Client: How does the starting nanobody sit on its target, an antibiotic biosynthesis monooxygenase from Pseudomonadota?

Target: MPTTPTIARIWRGRTRRDIADAYEPYLRAEGIPPLEKTALGVQLLREDRDTETWFTTISYWADMQAMTAFTKGEPTKVHHLDRDAEFLIELPERIEIHRILVDRRGLR

Starting nanobody: QVQLQESGGGLVQAGGSLRLSCAASGSVSSLTRVDWDRQAPGKQRELVATIFKSDSIYYADSVKGRFTISRDNAKNTVYLQMNSLKPEDTAVYYCNAYEQVRPYRIEQYWGQGTQVTVSS

The two are predicted to dock like this:
């Protein structure tokens, strides 16, 4: 059986809608590769609203121990990218950590 | 706190040029970016150009090649050089800025606006 994730680590950030197309490639290039090295899966999500765009990064982990090895410190601490303060309307203070109760991705 | 004051607006014929200034005062060392927005009568406010603390720059497609944003750090002033002006560029132009006041808190400040009118 493949390893099933039990933890979702969720980061959310928002930009003005007009600048979102400049932020997305930056987030792809700088924010995603570190997670891809160690997580079981990574998703980057985008939702355009009237005046803002929301970005969500979800990484999937086997357990808290695996995730804590990645974070090397307080599990909810946000690791801001160098230019996040330039793009984001608000800098999130904490990461959401959720226990996965149901995971049926990839079903037909 | 940051105060922003725009200047340089006015009336110009199509094809002409104007340079807008946005002078910043107060706690300016913590600014992370300065935006120029515009709002034409009956339209939503739109982003025109951004200059980031890193000196990277963004332009809206409608102004690329005609407008240039720049900064003079000694004067704490951001400029918008507007060339090849069209009647469609007629709007109130606002500067606005973002200040990182704490590790996780960003505040936004707006100027009063300056009118740009481009006649045919």
């Amino acid at each position: 059986m493949p390893t099933t994730p039990t933890i979702a680590r969720i980061w959310r950030g928002r930009t003005r809608r007009d600048i979102a197309d400049a932020y997305e490639p930056y987030l792809r290039a700088e924010g995603i590769p570190p997670l891809e090295k160690t997580a079981l899966g990574v998703q980057l999500l985008r939702e355009d609203r009237d005046t803002e765009t929301w970005f969500t990064t979800i990484s999937y982990w086997a357990d808290m121990q695996a995730m804590t090895a990645f974070t090397k410190g307080e599990p909810t601490k946000v690791h801001h990218l160098d230019r996040d303060a330039e793009f984001l309307i608000e800098l999130p203070e904490r990461i959401e950590i959720h226990r996965i109760l149901v995971d049926r991705r990839g079903l037909r | 706190q940051v105060q922003l004051q725009e200047s340089g607006g006015g009336l110009v014929q199509a094809g002409g040029s104007l340079r807008l200034s946005c002078a910043a005062s107060g706690s300016v060392s913590s600014l992370t970016r300065v935006d120029w927005d515009r709002q034409a009568p009956g339209k939503q406010r739109e982003l025109v150009a951004t200059i980031f603390k890193s000196d990277s720059i963004y332009y809206a497609d409608s102004v690329k090649g005609r407008f240039t944003i720049s900064r003079d750090n000694a004067k704490n002033t951001v400029y918008l050089q507007m060339n090849s002006l069209k009647p469609e560029d007629t709007a109130v132009y606002y500067c606005n800025a973002y200040e990182q006041v704490r590790p996780y808190r960003i505040e936004q400040y707006w100027g009063q606006g300056t009118q740009v009118t481009v006649s045919s």

Consultant: All structures and binding changes here are computational predictions, not observations. Numbering is sequential along each chain, without an antibody scheme.

The binder's CDR1 hydrogen-bonds to the backbone of target Ala85, Glu86 and Phe87, while its Asp35 and framework Asp37 form salt bridges with target Arg16. CDR2 meets target Ile19, Arg83, Glu86 and Phe87, and CDR3 rests on target His80, Ile89, Leu91 and Glu93.

Client: Take the binder substitution p.Thr32Asn, in CDR1. The threonine lies against target Ala85 and Glu86, hydrogen-bonding to the alanine's backbone.

Consultant: It is predicted to improve binding and becomes the running best. Asparagine keeps only the Ala85 contact, and binder Gln100 now reaches that residue too. With a hydrogen bond gone, the contacts don't readily explain the gain.

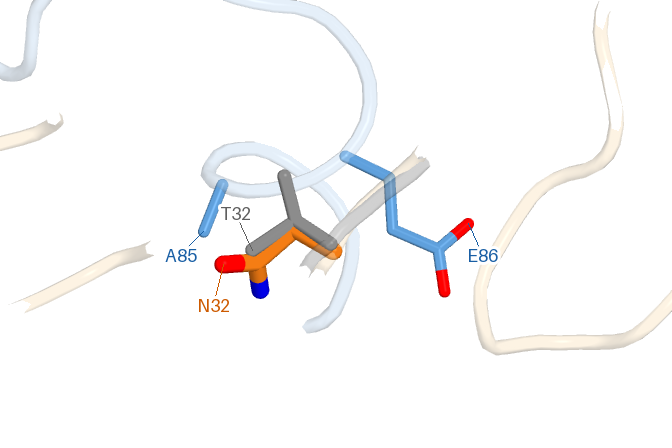
p.Thr32Asn beside target Ala85 and Glu86, with the old side chain gray, the new one orange and target residues blue. These views use one predicted model apiece and draw its polar contacts as dashes; the text goes by what most predictions agree on, which may be fewer bonds.

Client: What about p.Phe52Tyr in CDR2, where the ring touches target Ile19, Glu86 and Phe87?

Consultant: This variant scores below the running best. Tyrosine keeps the latter two contacts, but both it and binder Tyr58 lose target Ile19. The added hydroxyl may fit poorly against this partly nonpolar patch.

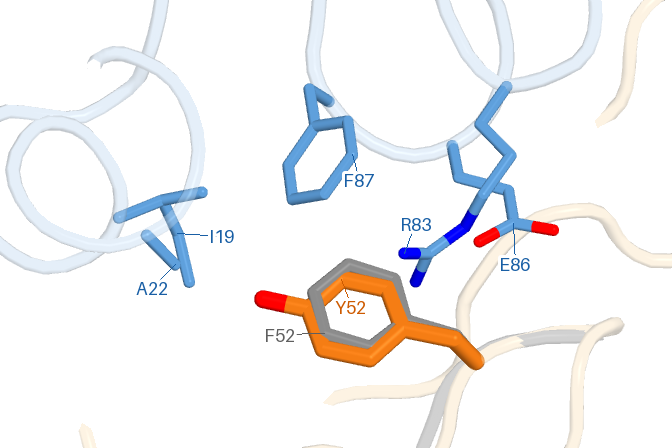
p.Phe52Tyr with target Ile19, Glu86 and Phe87.

Client: In CDR3, binder Ile106 rests on target Ile89, Glu90 and Leu91. How does p.Ile106Asp fare?

Consultant: It is predicted to be severely damaging, and the complex has no reliable arrangement. A carboxylate probably suits neither the hydrophobic neighbors nor the nearby glutamate.

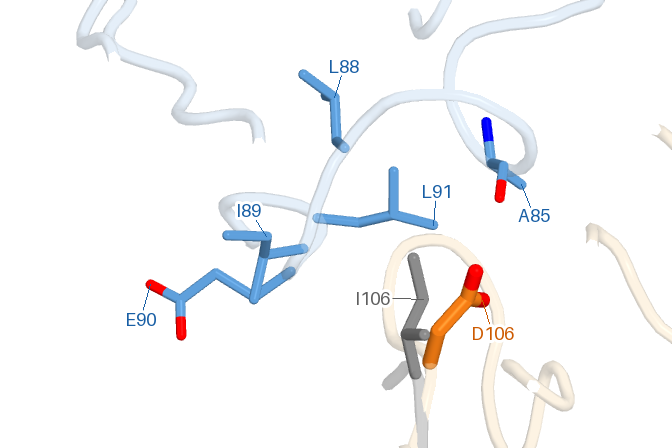
p.Ile106Asp overlaid on the earlier pose, with target Ile89, Glu90 and Leu91.

Client: And p.Arg33His? This CDR1 arginine hydrogen-bonds to the backbone of target Glu86 and Phe87, although it sits near the similarly charged target Arg16.

Consultant: The variant scores far below the running best and cannot be placed with confidence. Histidine would ease the repulsion but likely lacks arginine's reach.

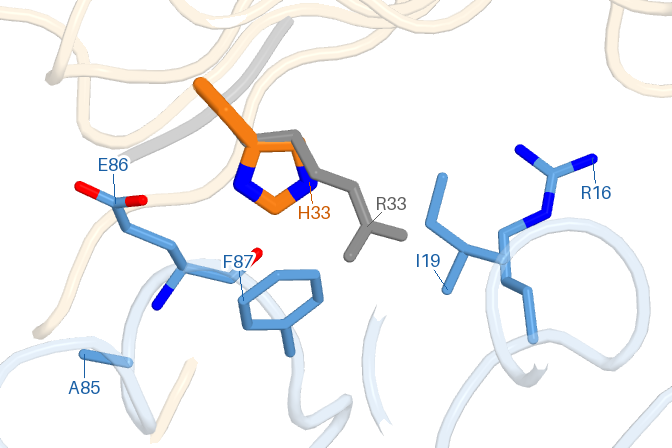
p.Arg33His overlaid on the earlier pose, with target Arg16, Glu86 and Phe87.

Client: Binder Asn32 touches target Ala85. What does p.Asn32Lys do?

Consultant: It is predicted to impair binding. Lysine contacts target Ile89 and forms a salt bridge with target Glu90, but approaches the positive target Arg14. Binder Gln100 loses target Ala85 and Leu91. The long side chain seems to shift the binder, costing more than the bridge repays.

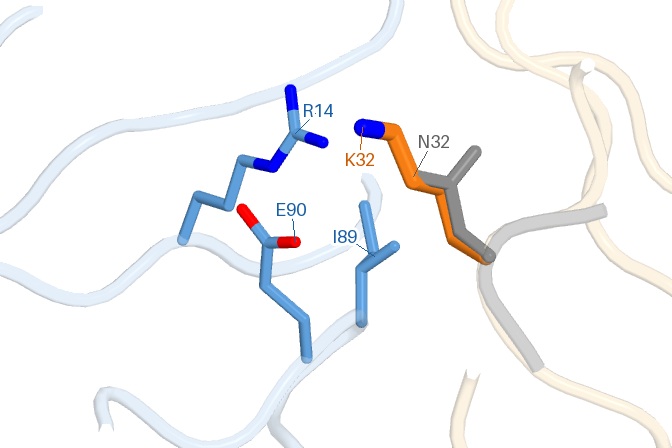
p.Asn32Lys with target Arg14, Ile89 and Glu90, the old binder overlaid on the new pose.

Client: In CDR2, Ser54 hydrogen-bonds to target Arg83 and Glu86, and its backbone also bonds to that glutamate. What about p.Ser54Asp?

Consultant: The prediction is strongly damaging, with no dependable pose. Aspartate could pair with the arginine, but repulsion from the glutamate plausibly dominates.

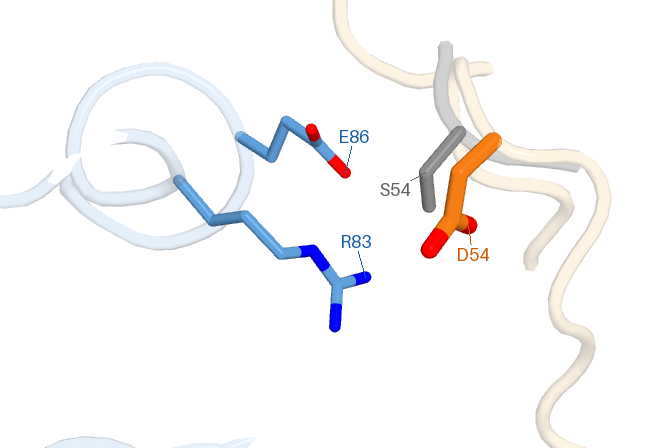
p.Ser54Asp with target Arg83 and Glu86.

Client: What of p.Tyr58Asn, replacing a CDR2 ring that leans on target Ile19?

Consultant: It is predicted to be advantageous and joins Asn32 in the running best. Asparagine still touches Ile19, and binder Thr50 now does too. The smaller side chain may let this face settle closer.

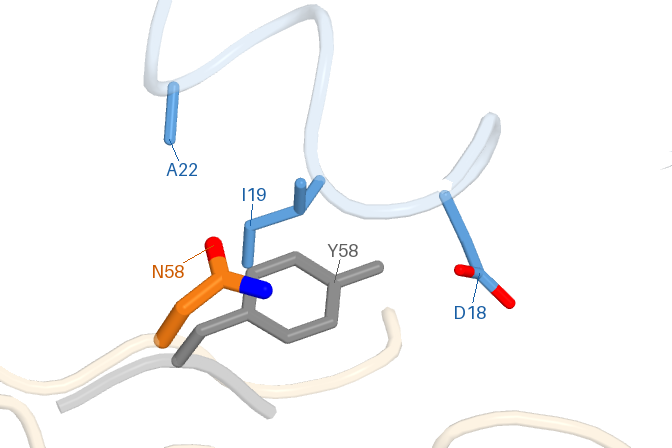
p.Tyr58Asn with target Asp18, Ile19 and Ala22.

Client: How about p.Ile106Trp, at the contact with target Ile89, Glu90 and Leu91?

Consultant: It is predicted to impair binding greatly, and the placement becomes uncertain. Being hydrophobic appears insufficient, as the indole is probably too bulky.

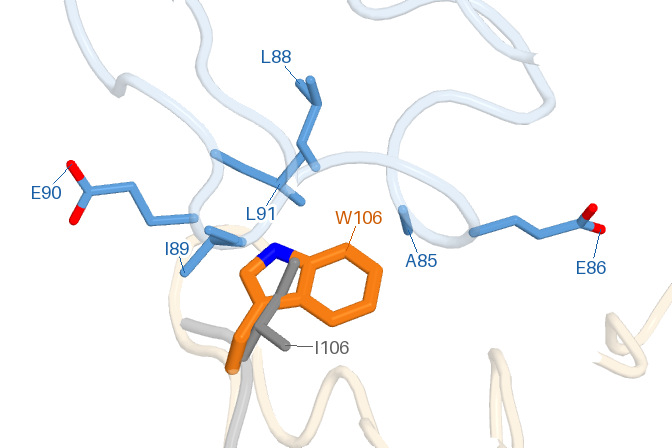
p.Ile106Trp overlaid on the earlier pose, with target Ile89, Glu90 and Leu91.

Client: And p.Arg33Val, replacing the hydrogen-bond donor to the backbone of target Glu86 and Phe87?

Consultant: This scores far below the running best, again without a trustworthy pose. Like histidine, valine is short, which suggests that the site needs a long, polar side chain.

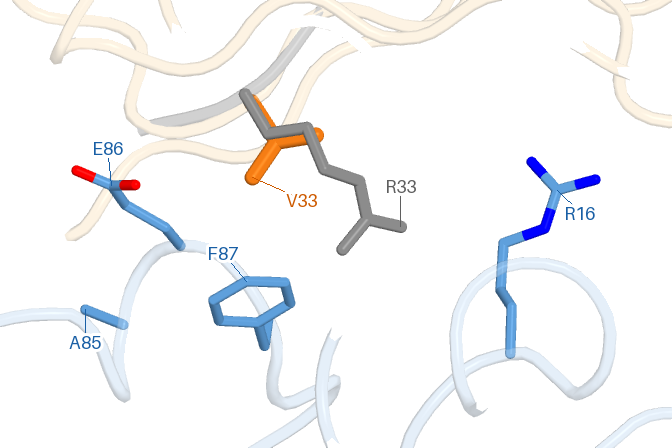
p.Arg33Val overlaid on the earlier pose, with target Arg16, Glu86 and Phe87.

Client: Suppose p.Asn32Tyr comes with p.Ser54Trp. The asparagine touches target Ala85, and the serine bonds to target Arg83 and Glu86.

Consultant: The pair is predicted to be highly damaging, and no clear docking emerges. Either ring could crowd the target's helix, but this variant cannot separate their effects.

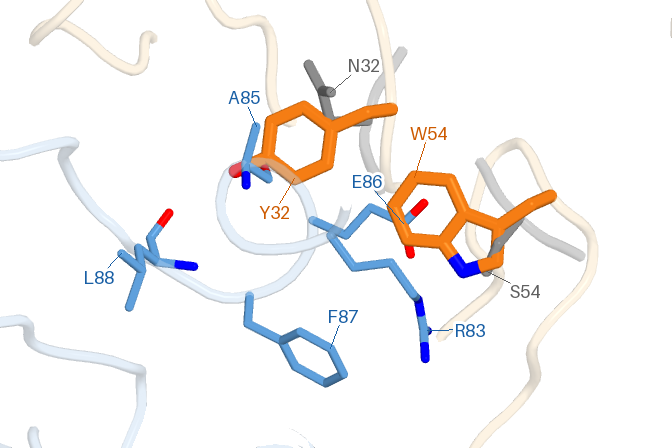
p.Asn32Tyr and p.Ser54Trp overlaid on the earlier pose, with target Arg83, Ala85 and Glu86.

Client: Binder Tyr104, in CDR3, lies across target His80, Pro92 and Glu93. What happens with p.Tyr104Arg?

Consultant: The variant scores below the running best. Arginine retains only Glu93 and forms no salt bridge with it. A flat ring probably covers the histidine and proline better.

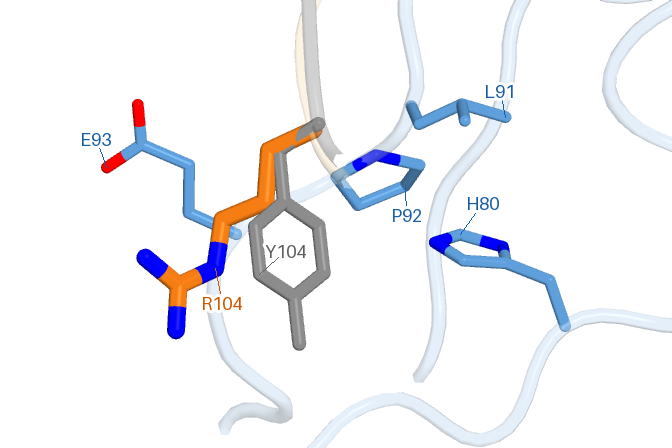
p.Tyr104Arg with target His80, Pro92 and Glu93.

Client: What if p.Asn96Val accompanies p.Tyr104Arg? That CDR3 asparagine only grazes target Arg16, while the tyrosine covers target His80, Pro92 and Glu93.

Consultant: Together they are predicted to impair binding severely. Valine makes no lasting target contact, and arginine again keeps only Glu93. Binder Tyr98 gains a hydrogen bond to target Arg16, and binder Ile106 reaches target Ala85. Since p.Tyr104Arg alone costs less, valine seems to add harm, though the contacts don't show how.

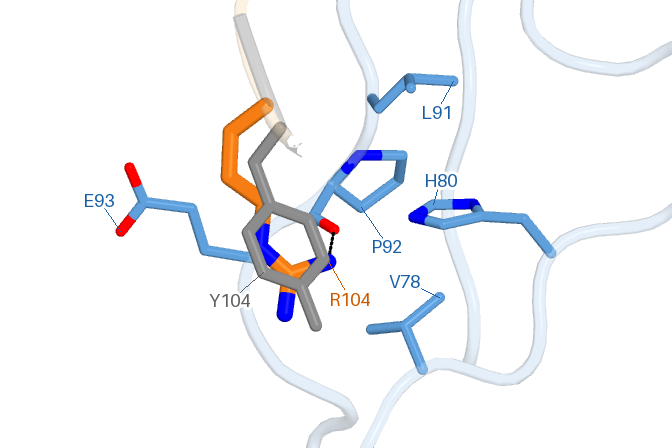
p.Tyr104Arg in the double variant, with target His80, Pro92 and Glu93.

Client: What about p.Ser54Arg, at the serine bonded to target Arg83 and Glu86?

Consultant: It is predicted to be damaging, though less so than aspartate. Arginine forms a salt bridge with Glu86 but sits near the positive Arg83, while binder Ile106 picks up target Ala85. Either charge presumably repels one partner, whereas a small hydroxyl serves both.

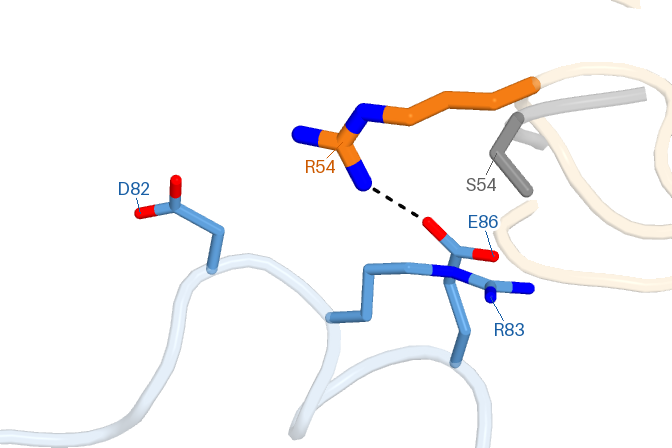
p.Ser54Arg with target Asp82, Arg83 and Glu86.

Client: And p.Ile106Thr, where isoleucine meets target Ile89, Glu90 and Leu91?

Consultant: It scores far below the running best. Threonine merely brushes target Leu88 and Ile89. It branches like isoleucine but is smaller and polar, so all three replacements point to a need for a medium-sized hydrophobic side chain.

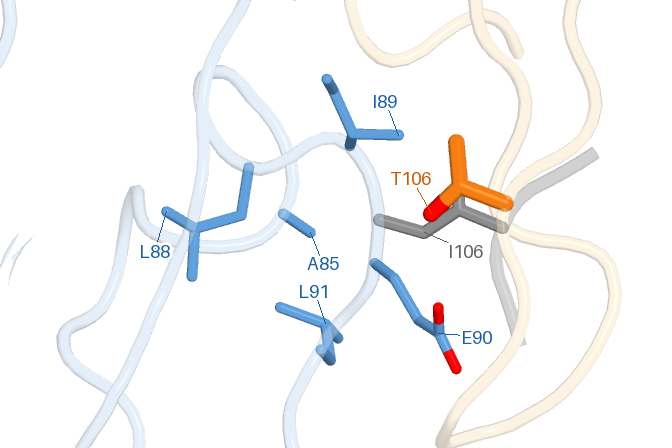
p.Ile106Thr with target Leu88, Ile89, Glu90 and Leu91.

Client: Consider p.Phe52Met with p.Pro103Lys. The phenylalanine contacts target Ile19, Glu86 and Phe87, and the CDR3 proline hardly reaches target Leu91.

Consultant: The combination is predicted to improve binding, and both enter the running best. Methionine keeps Glu86 and Phe87, while lysine stays as marginal as proline.

Binder Leu47 gains target Ile19, and binder Tyr104 now touches target Val78 and hydrogen-bonds to its backbone. Binder Lys53 loses target Glu86, and binder Asn58 loses target Ile19. Added flexibility may let the loops resettle, but this variant cannot apportion the credit.

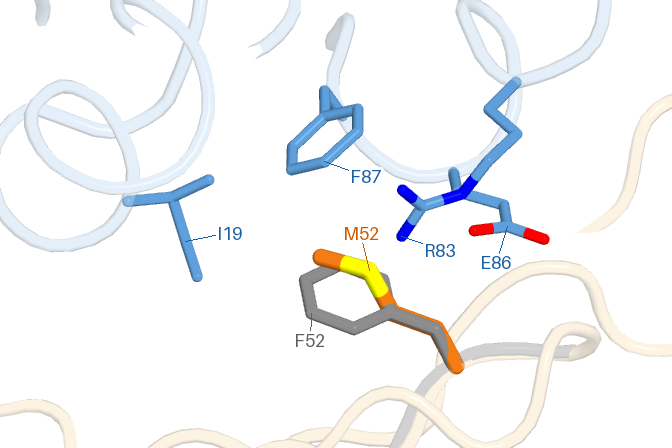
p.Phe52Met with target Ile19, Glu86 and Phe87.

Client: With binder Met52 against target Glu86 and Phe87, how does p.Met52Trp fare?

Consultant: It is predicted to be very damaging, leaving the binding geometry unresolved. Taken with tyrosine, this suggests little room for anything larger than phenylalanine.

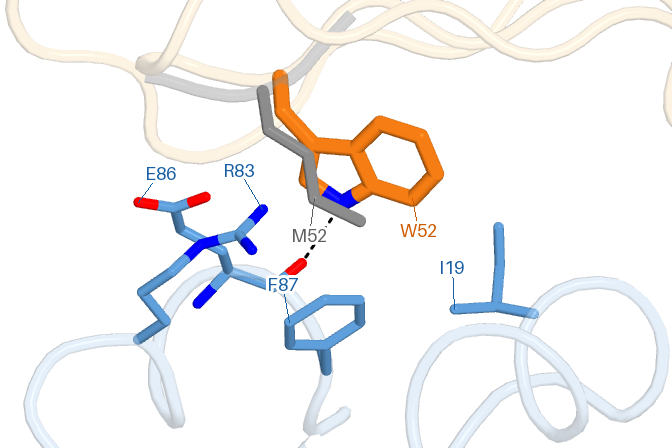
p.Met52Trp with target Ile19, Glu86 and Phe87.

Client: In CDR1, Asp35 forms a salt bridge with target Arg16. What does p.Asp35Asn do?

Consultant: It is predicted to be tolerated, scoring about level, so the running best stands. Asparagine scarcely touches Arg16, and binder Leu47 loses that residue. Binder Arg33 loses its bonds to the target backbone, while binder Met52 gains target Ile19.

Binder Asp37 may supply enough negative charge. The result also hints that those hydrogen bonds aren't the whole reason binder Arg33 matters.

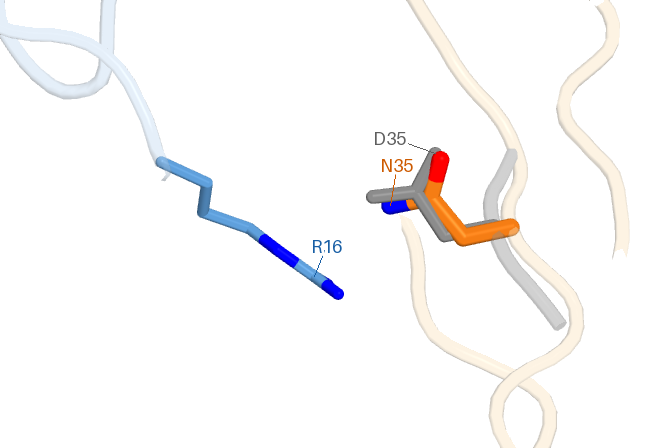
p.Asp35Asn with target Arg16.

Client: What about p.Asn32Tyr alone? The asparagine currently touches target Ala85 and Glu86.

Consultant: This scores far below the running best, with no convincing pose. Tyrosine here could therefore account for the earlier double variant's result, leaving Trp54 untested alone. Alongside lysine, it suggests that position 32 needs a compact residue.

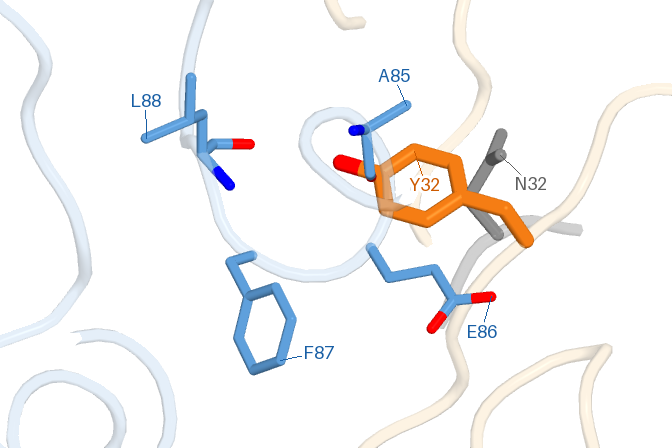
p.Asn32Tyr overlaid on the earlier pose, with target Ala85, Glu86 and Phe87.

Client: And p.Val28Ile with p.Met52Phe? The CDR1 valine has no consistent target contact, and the methionine touches target Glu86 and Phe87.

Consultant: The pair is predicted to impair binding. Isoleucine also stays clear of the target. Phenylalanine regains target Ile19, as does binder Asn58, and binder Lys53 returns to target Glu86. However, binder Leu47 loses target Ile19, and binder Tyr104 no longer lies against target Val78. This reversal hints that methionine helps, though the accompanying substitution prevents certainty.

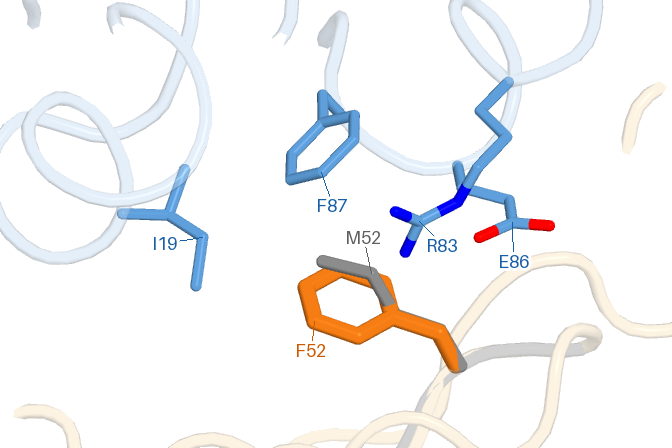
p.Met52Phe with target Ile19, Glu86 and Phe87.

Client: Which design is best overall?

Consultant: The one carrying p.Thr32Asn, p.Phe52Met, p.Tyr58Asn and p.Pro103Lys. It scores far above the start and has a confidently predicted interface.

Final nanobody: QVQLQESGGGLVQAGGSLRLSCAASGSVSSLNRVDWDRQAPGKQRELVATIMKSDSINYADSVKGRFTISRDNAKNTVYLQMNSLKPEDTAVYYCNAYEQVRKYRIEQYWGQGTQVTVSS

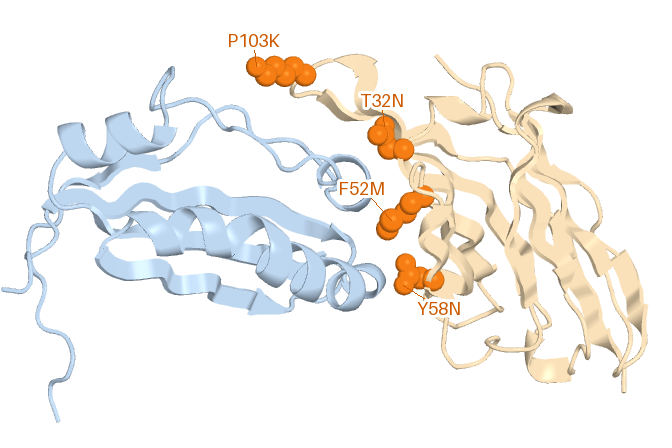
The final complex, with the target pale blue, the binder pale orange and side chains that differ from the start as orange spheres.

Client: So what does this target want from a binder?

Consultant: Along target Arg83 to Phe87, the predictions favor a compact, polar residue at binder position 32, arginine at 33 and a small, neutral hydrogen-bonding residue at 54. At 52, flexible methionine looks preferable, though it is never tested alone.

They also favor isoleucine at binder position 106 beside target Leu91, tyrosine at 104 over target His80, and asparagine over tyrosine at 58 near target Ile19. Both binder aspartates remain opposite target Arg16, although the charge at 35 appears dispensable.

The predictions argue against bulky side chains at binder positions 32, 52 and 106, shorter ones at 33, either charge at 54 and polar residues at 106. A new salt bridge does not ensure stronger predicted binding, particularly when it brings like charges together.